# Antibody mutations against a cytochrome c oxidase subunit 6B2-like protein

The target is cytochrome c oxidase subunit 6B2-like, from Syrphini: MPKKKEPVEIKLGSVPKDPRFPSQNQTRYCYESYCDYFRCMKKLEVGQDQESCNYFKKAFTVMCPNDWISKWNDQREAGTFPGRI

The starting antibody Fv, numbered sequentially along each chain, is: VH: EVQLVESGGGLVQPGGSLRLSCVASGLTSLFARMSWVRQAPGKGLEWVSAINTVLDTIYYSDSVKGRFTISRDSSMNTLYLQMDSLRVEDTAVYFCARQEGNRDNLFNFGRSARNYWGQGTLVTVSS VL: QSVVTQPPSVSAAPGQKVTISCSGGSFNDPYVRVSWYQQLPGTAPKLLIYDNSKRASGIPDRFSGSKSGTSATLDITGLQTGDEADYYCGTLDTSGRQWVFGGGTKLTVL

Computed backbone of the complex, before any changes:
């Protein structure tokens, strides 16, 4: 079952396009960072420092549209999230 | 063992405000859904609000949306319910509840036995 | 918004069996998990059953649950006077955003 979604259309303004970083690559990095945050957090016990996981949280917060994060959070709580985490 | 202790209930007039607290101890997982559940005298249980402690997602029942605000201490030991614009129908015992995930079901709390309740705190809204 | 319905009361004699029903349209969805709670007079609720049919820690096997179609049931066998309580079913709705309790069932042990 395909898990990729079309990237959210981003208005880039005057910044020149760089063909090495297409919007599909940003979508992949966004999703991977979201999943990696929870994989990292899963390894922590209560009272352990969470700072080592914050890198991934900052990454997906910057790279992912807010409505994708919201949808994935809803799926996680409903038990329907397709990712392995 | 997880223990939850609510406080902050009392008598308040309609239109007034109260802030409820729930202090948690003995936590065994970072992954939890913490909830406020209320019970009017002689009535059944009514879910009010919840927060997911890792996702920081917040949910409200329609009956309180816009008037109540759930929040938590960054230490994850204390849950709050700020209740504004209180009405007579908000009169109830307010329970704090915590559902913890397990390693195989971090956020699928309906598949976890780890469910804990406080003893409740009474809120009375009366002129 | 999901509606979850329970009978308001049931009764049976000590030693007998009682079945408490819980109906919800969302129960057809295989991802929906039903929980059952016992509330003894003057106390907080206590989890009895989770994941439709699994007993919480410390709950005797005379309590059992199931879900089929749009219905869930809590069966209590070997009734004791200490089982006299209010019983609630509950579930998370299909959106993952709202929790819903049934209206509750008062069990009287006569």
């Amino acid at each position: 079952m395909p898990k990729k979604k079309e990237p959210v259309e981003i208005k880039l303004g005057s910044v020149p396009k760089d063909p090495r970083f297409p919007s599909q690559n940003q979508t992949r990095y966004c999703y991977e960072s979201y999943c990696d945050y929870f994989r990292c957090m899963k390894k922590l016990e209560v009272g352990q420092d969470q700072e080592s996981c914050n890198y991934f949280k900052k990454a997906f917060t910057v790279m992912c549209p807010n409505d994708w994060i919201s949808k994935w959070n809803d799926q996680r709580e409903a038990g329907t999230f397709p990712g392995r985490i | 063992e997880v223990q939850l202790v609510e406080s902050g209930g009392g008598l308040v007039q309609p239109g007034g405000s109260l802030r409820l607290s729930c202090v948690a101890s003995g936590l065994t997982s970072l992954f939890a859904r913490m909830s406020w559940v209320r019970q009017a005298p002689g009535k059944g249980l009514e879910w009010v609000s919840a927060i997911n402690t890792v996702l920081d997602t917040i949910y409200y029942s329609d009956s309180v949306k816009g008037r109540f605000t759930i929040s938590r201490d960054s230490s994850m030991n204390t849950l709050y319910l700020q209740m504004d614009s209180l009405r007579v129908e908000d009169t109830a015992v307010y329970f704090c509840a915590r559902q913890e995930g397990n390693r195989d079901n971090l956020f699928n709390f309906g598949r976890s036995a780890r469910n804990y309740w406080g003893q409740g705190t009474l809120v009375t809204v009366s002129s | 918004q999901s509606v979850v319905t329970q009978p308001p009361s049931v009764s049976a004699a000590p030693g007998q069996k009682v079945t408490i029903s819980c109906s919800g349209g969302s129960f057809n969805d295989p991802y929906v998990r039903v929980s059952w709670y016992q509330q003894l007079p003057g106390t907080a609720p206590k989890l009895l059953i989770y994941d439709n049919s699994k007993r919480a820690s410390g709950i005797p096997d005379r309590f059992s649950g199931s879900k089929s179609g749009t219905s869930a049931t809590l069966d209590i066998t070997g009734l004791q006077t200490g089982d006299e309580a209010d019983y609630y079913c509950g579930t998370l709705d299909t959106s993952g955003r709202q929790w819903v309790f049934g209206g509750g069932t008062k069990l009287t042990v006569l």

All structures and binding effects here are computed estimates that experiments would have to confirm.

## Heavy L55N

Q: What happens when heavy Leu55, in CDR-H2, becomes asparagine?

A: The mutation is predicted to weaken binding. Leucine lies against target Phe38, Asn73 and Glu77, and a polar amide probably makes a poorer partner for the phenylalanine ring. The candidate cannot be placed confidently, so its contacts are unknown.

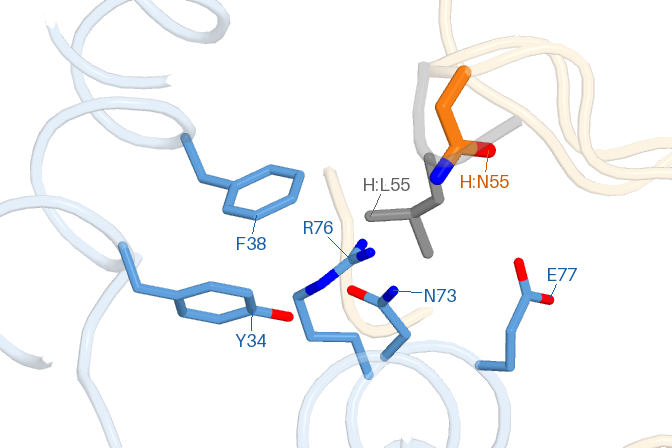
Heavy L55N near target Phe38, Asn73 and Glu77, with the old side chain gray, the new one orange and target residues blue. Only one of the repeated predictions is pictured each time, with dashes for its possible hydrogen bonds; the description keeps to bonds found in a majority of the models.

## Light T94M

Q: How does light T94M, in CDR-L3, compare with the starting design?

A: Predicted affinity is essentially unchanged. Threonine only grazes target Ala78, and the longer methionine finds no lasting contact, so there seems little to gain or lose. Threonine stays.

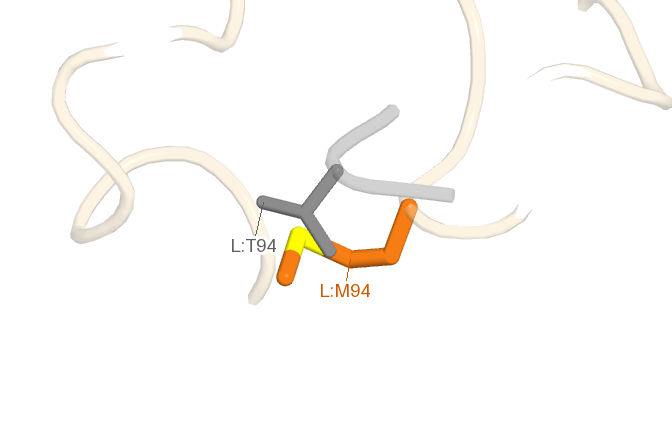
Light T94M, with no target residue close enough to be drawn.

## Heavy L27Y

Q: In CDR-H1, what does heavy L27Y do?

A: Predicted affinity falls. Leucine just brushes Val46 in a target loop, and the tyrosine candidate has no reliable pose. So faint a contact does not explain the loss, though the larger ring might disturb CDR-H1 itself.

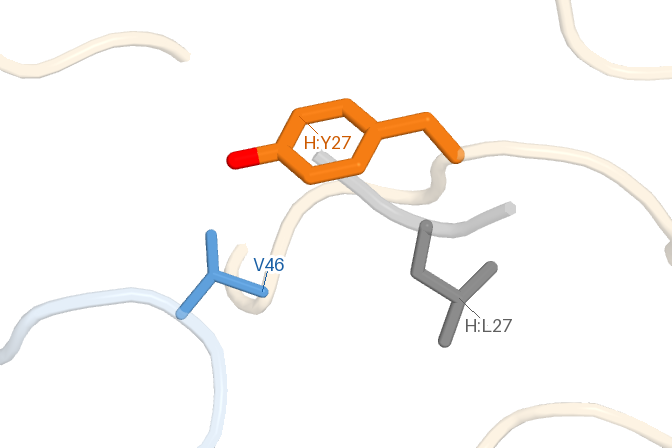
Heavy L27Y beside target Val46.

## Heavy Y59N

Q: And if heavy Tyr59, in CDR-H2, is replaced by asparagine?

A: Binding is predicted to weaken. Tyrosine reaches only the edges of target Asp74 and Glu77, and the candidate's placement is uncertain. The shorter amide may give up support for neighboring antibody residues, but the contacts leave the cause open.

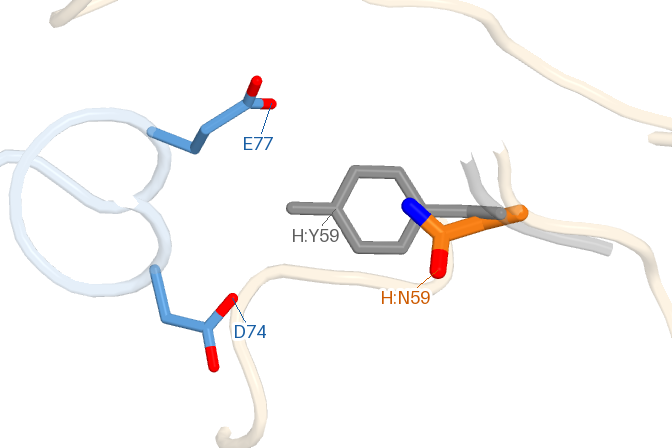
Heavy Y59N with target Asp74 and Glu77.

## Heavy F109S

Q: What follows from exchanging heavy Phe109, in CDR-H3, for serine?

A: Predicted affinity rises. Phenylalanine has no steady contact with the target, whereas serine lightly touches target Glu77. Light Leu92 also comes to rest against Glu77, while heavy Leu55 loses target Asn73. Removing the ring may let the loops settle around the glutamate, for which a small hydroxyl is a suitable neighbor. This candidate becomes the working design.

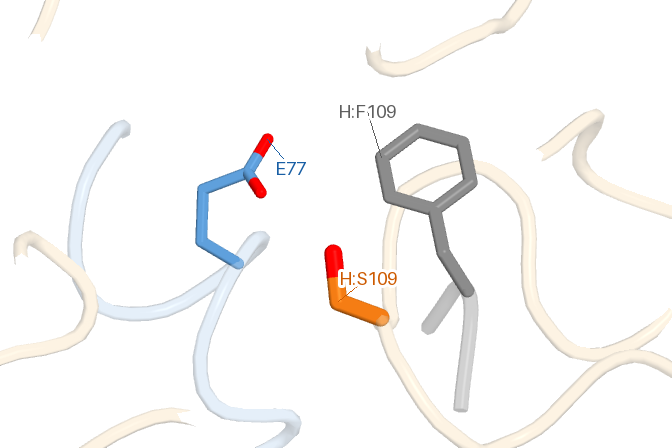
Heavy F109S next to target Glu77.

## Heavy L30M

Q: With heavy Ser109 in place, how does heavy L30M in CDR-H1 fare?

A: Predicted affinity decreases sharply. Leucine nestles against Leu44 and Val46, a nonpolar patch on a target loop. Methionine is also hydrophobic, but it is unbranched and more flexible, and may fit the patch less snugly. No dependable pose emerges to show this.

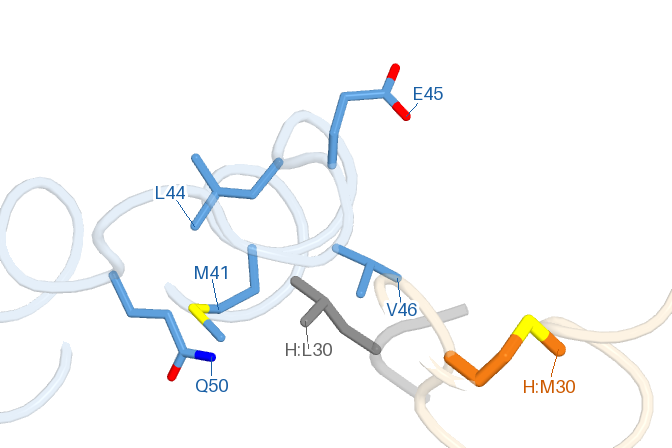
Heavy L30M, overlaid on the earlier design's pose, near target Met41, Leu44 and Val46.

## Heavy L30F

Q: What about phenylalanine at the same position, heavy L30F?

A: This mutation is predicted to weaken binding greatly, and the candidate's position is again uncertain. A flat, rigid ring may not reproduce leucine's fit against target Leu44 and Val46. Together with methionine, it suggests that shape matters here as well as hydrophobicity.

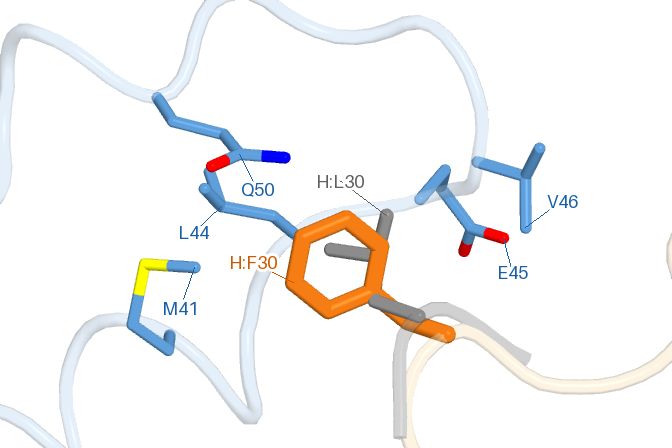
Heavy L30F, superimposed on the earlier design's pose, near target Met41, Leu44 and Val46.

## Heavy V54Y

Q: Back in CDR-H2, what is the effect of heavy V54Y?

A: Predicted affinity decreases. In the working design, valine sits against target Tyr37, Phe38 and Met41, an aromatic and nonpolar helix face. Tyrosine may be too bulky for that space, although the candidate is not placed well enough to tell.

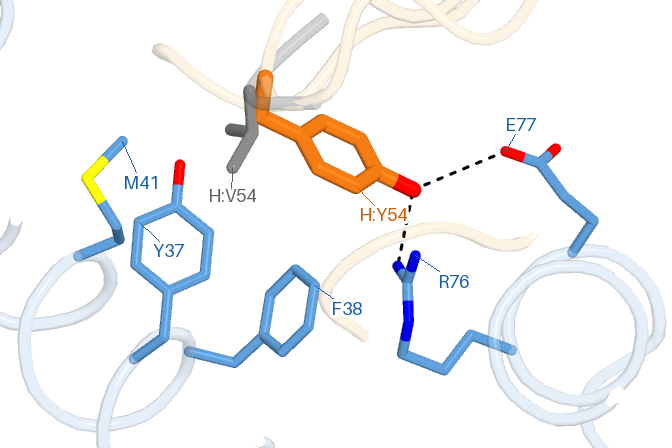
Heavy V54Y with target Tyr37, Phe38 and Met41.

## Heavy F31H

Q: Suppose heavy Phe31, in CDR-H1, becomes histidine. What then?

A: Predicted affinity falls steeply. Phenylalanine rests on target Phe38, Met41 and Lys42. Histidine keeps a ring, but a smaller, polar one that probably suits this largely nonpolar surface less well. Its own contacts remain unresolved.

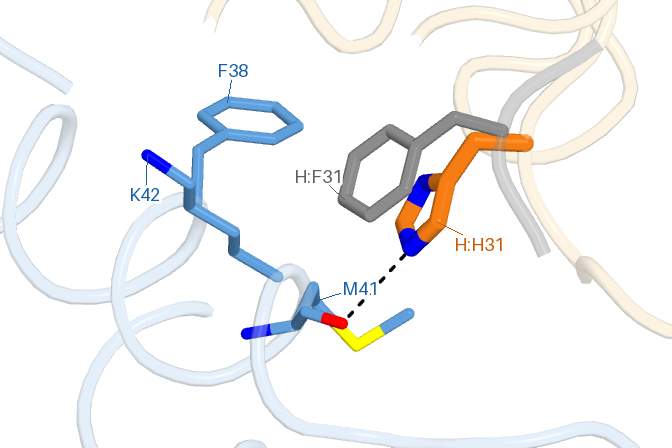
Heavy F31H beside target Phe38, Met41 and Lys42.

## Heavy F31M

Q: How does methionine do there, as heavy F31M?

A: Binding is predicted to weaken greatly. Methionine preserves nonpolar character but lacks the broad face that phenylalanine presents to target Phe38, Met41 and Lys42. With no trustworthy pose, we can only infer that hydrophobicity alone is insufficient.

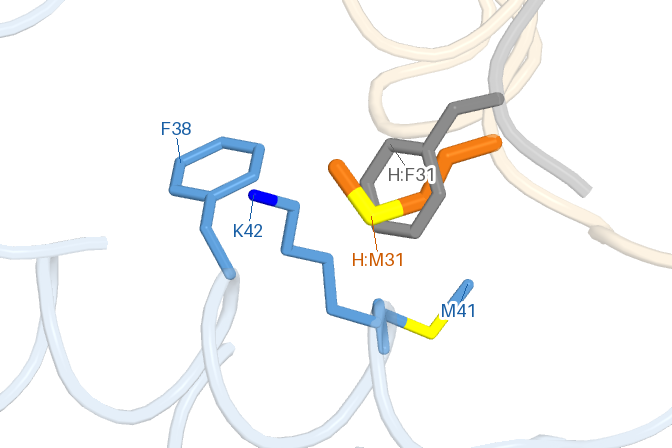
Heavy F31M with target Phe38, Met41 and Lys42.

## Heavy V54P

Q: What does proline do in place of heavy Val54?

A: The mutation is predicted to strengthen binding. Proline keeps valine's contacts with target Tyr37 and Met41, though not with Phe38, so added contacts do not account for the gain. Unlike tyrosine, proline is compact, and its ring may hold CDR-H2 in a favorable shape. The working design now carries heavy Pro54 and Ser109.

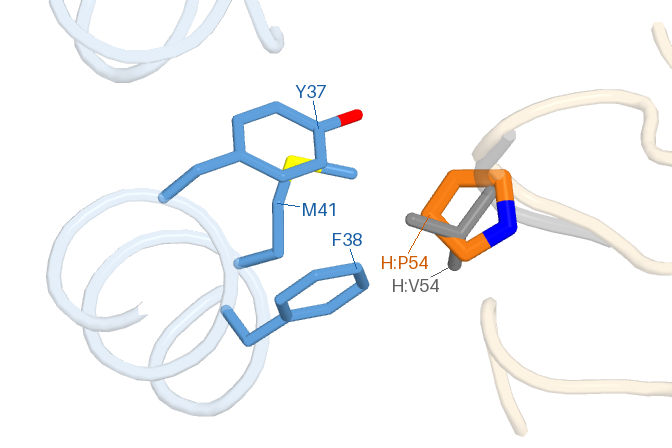
Heavy V54P near target Tyr37, Phe38 and Met41.

## Heavy F31Y

Q: Heavy F31Y adds a hydroxyl to the phenylalanine ring. What is the result?

A: Predicted affinity decreases markedly. Tyrosine still lies on target Phe38 and Met41, but trades packing against Lys42 for a hydrogen bond to that residue's backbone. The bond may not repay the cost of shifting the ring or stripping water from the hydroxyl. Like histidine and methionine, tyrosine points to a site closely matched to phenylalanine.

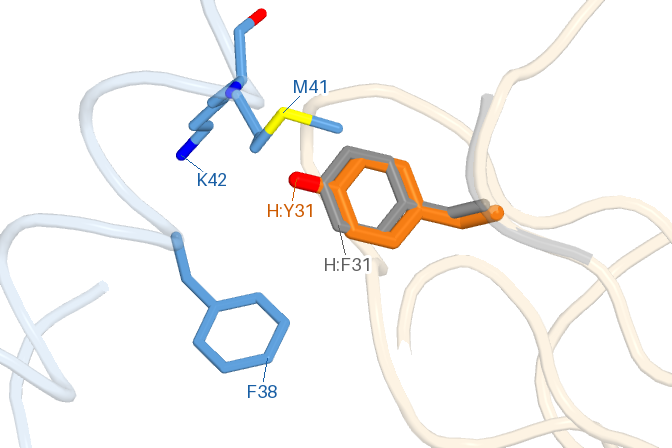
Heavy F31Y alongside target Phe38, Met41 and Lys42.

## Heavy N108Q

Q: What comes of lengthening heavy Asn108, in CDR-H3, to glutamine?

A: Predicted affinity holds about level. Asparagine skims target Arg76, Glu77, Ala78 and Gly79, where a helix ends, while glutamine settles against Gly79. Both offer an amide, and the exchange of contacts appears roughly even. Asparagine is retained.

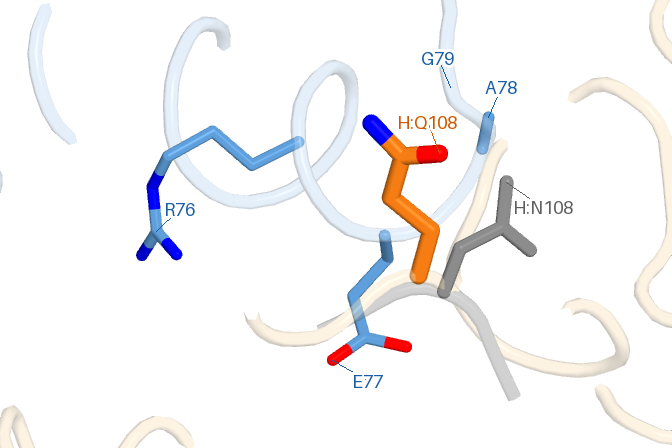
Heavy N108Q with target Arg76, Glu77, Ala78 and Gly79.

## Light G96D

Q: In CDR-L3, how does light G96D affect the complex?

A: Predicted affinity hardly moves. Glycine is in marginal contact with target Asp74, Glu77 and Ala78, and aspartate makes no stable contact, perhaps avoiding the like charges. Heavy Asn108 gains packing on target Glu77, while heavy Tyr59 loses a hydrogen bond to target Asp74 and light Tyr31 leaves target Gly79. The mutation is not kept.

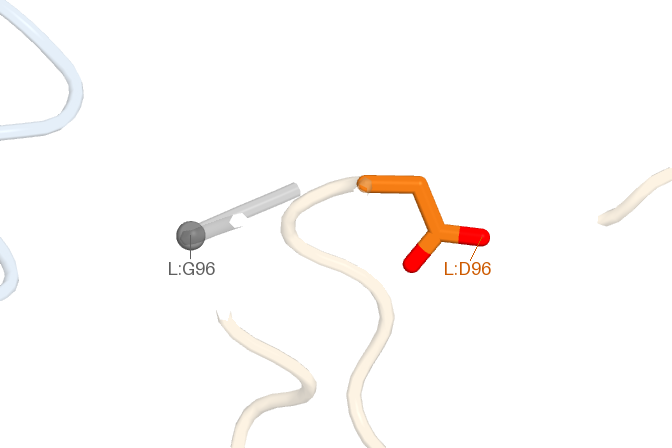
Light G96D, with the previous binder overlaid on the new pose and no target residue near enough to be drawn.

## Heavy T57S

Q: What if heavy Thr57, in CDR-H2, sheds a methyl group to become serine?

A: Binding is predicted to stay much the same. Threonine only brushes target Asn73 in the working design, whereas serine forms a hydrogen bond with it. Heavy Phe107 meanwhile loses its packing on target Phe38, which may offset the new bond. Threonine remains.

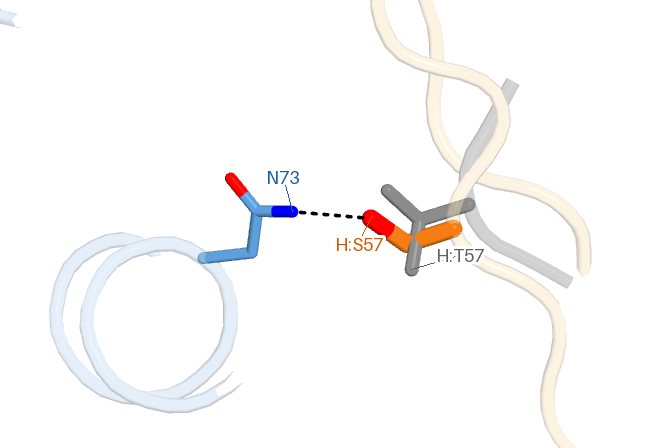
Heavy T57S beside target Asn73.

## Light G96F

Q: How does phenylalanine fare in place of light Gly96?

A: Predicted affinity increases. The ring packs against target Glu77 and Ala78, which glycine scarcely reaches. The heavy Ser109 backbone gains a hydrogen bond to target Glu77, and heavy Arg111 gains one to the backbone of target Ala78.

The heavy Tyr59 bond to target Asp74 and the light Tyr31 contact with target Gly79 disappear, as they do with aspartate. The advantage therefore plausibly comes from an uncharged ring covering the helix end, together with the new CDR-H3 bonds. Light Phe96 joins the working design.

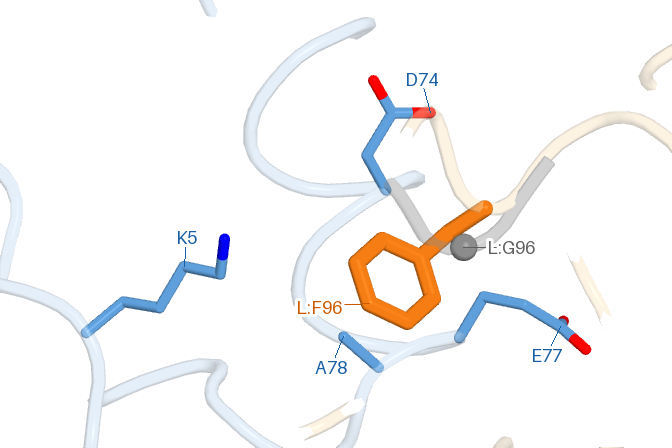
Light G96F near target Asp74, Glu77 and Ala78.

## Heavy L55A

Q: What happens when heavy Leu55 is shortened to alanine?

A: Predicted affinity falls sharply. Leucine now spans target Tyr37, Phe38, Lys57 and Phe60, while alanine reaches only Phe38. Light Phe96 also loses its packing on target Glu77. New hydrogen bonds, from the heavy Pro54 backbone to target Lys57 and from heavy Thr57 to target Asn73, apparently cannot compensate. Both alanine and asparagine suggest that this position needs nonpolar bulk, and leucine stays.

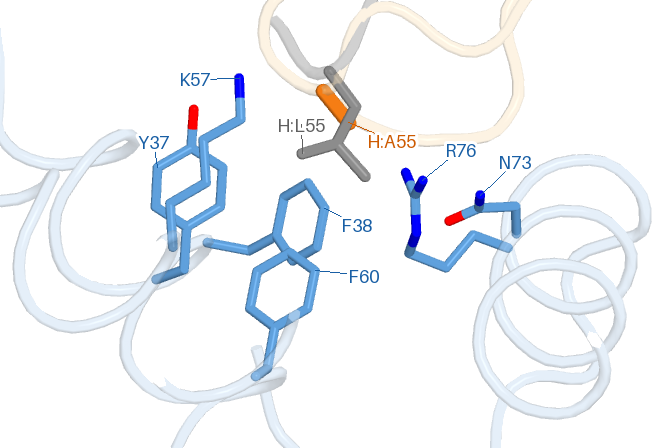
Heavy L55A with target Tyr37, Phe38, Lys57 and Phe60.

## The resulting design

The best design overall combines heavy F109S, heavy V54P and light G96F. Its predicted affinity is far higher than the starting design's, and its interface is modelled with confidence.

Its sequence is: VH: EVQLVESGGGLVQPGGSLRLSCVASGLTSLFARMSWVRQAPGKGLEWVSAINTPLDTIYYSDSVKGRFTISRDSSMNTLYLQMDSLRVEDTAVYFCARQEGNRDNLFNSGRSARNYWGQGTLVTVSS VL: QSVVTQPPSVSAAPGQKVTISCSGGSFNDPYVRVSWYQQLPGTAPKLLIYDNSKRASGIPDRFSGSKSGTSATLDITGLQTGDEADYYCGTLDTSFRQWVFGGGTKLTVL

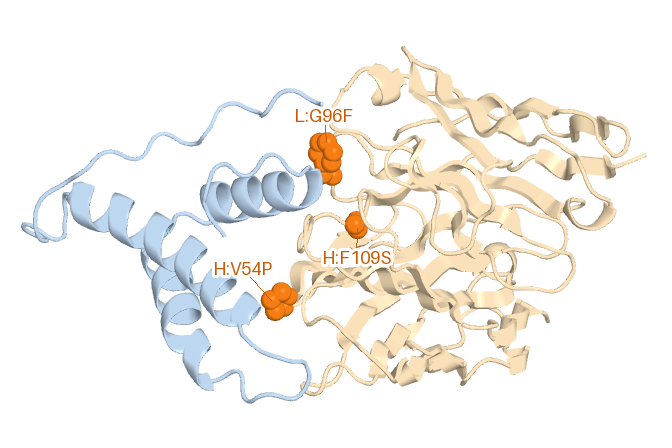
The whole final complex, with the target pale blue, the antibody pale orange and side chains that differ from the start as orange spheres.

## What this target wants from a binder

The predictions favor closely fitted nonpolar side chains on the target's hydrophobic face. That means a branched leucine at heavy 30 against target Leu44 and Val46, and phenylalanine at heavy 31 against target Phe38, Met41 and Lys42. Heavy 54 does best with a compact proline against target Tyr37 and Met41, and heavy 55 with a leucine that reaches the target's aromatic rings. Heavy Leu27, Leu106 and Phe107 extend this packing.

Around target Glu77 and Ala78, the predictions favor a small polar serine at heavy 109 and an aromatic ring at light 96. Heavy Asn108, Ser109 and Arg111 supply hydrogen bonds there. Light Arg97 forms a salt bridge with target Asp74, though no mutation tests its contribution.

The predictions argue against even conservative replacements at heavy 30 and 31, tyrosine at heavy 27 or 54, a small or polar residue at heavy 55, and asparagine at heavy 59. Above all, they discourage giving up well-fitted packing for an extra hydrogen bond.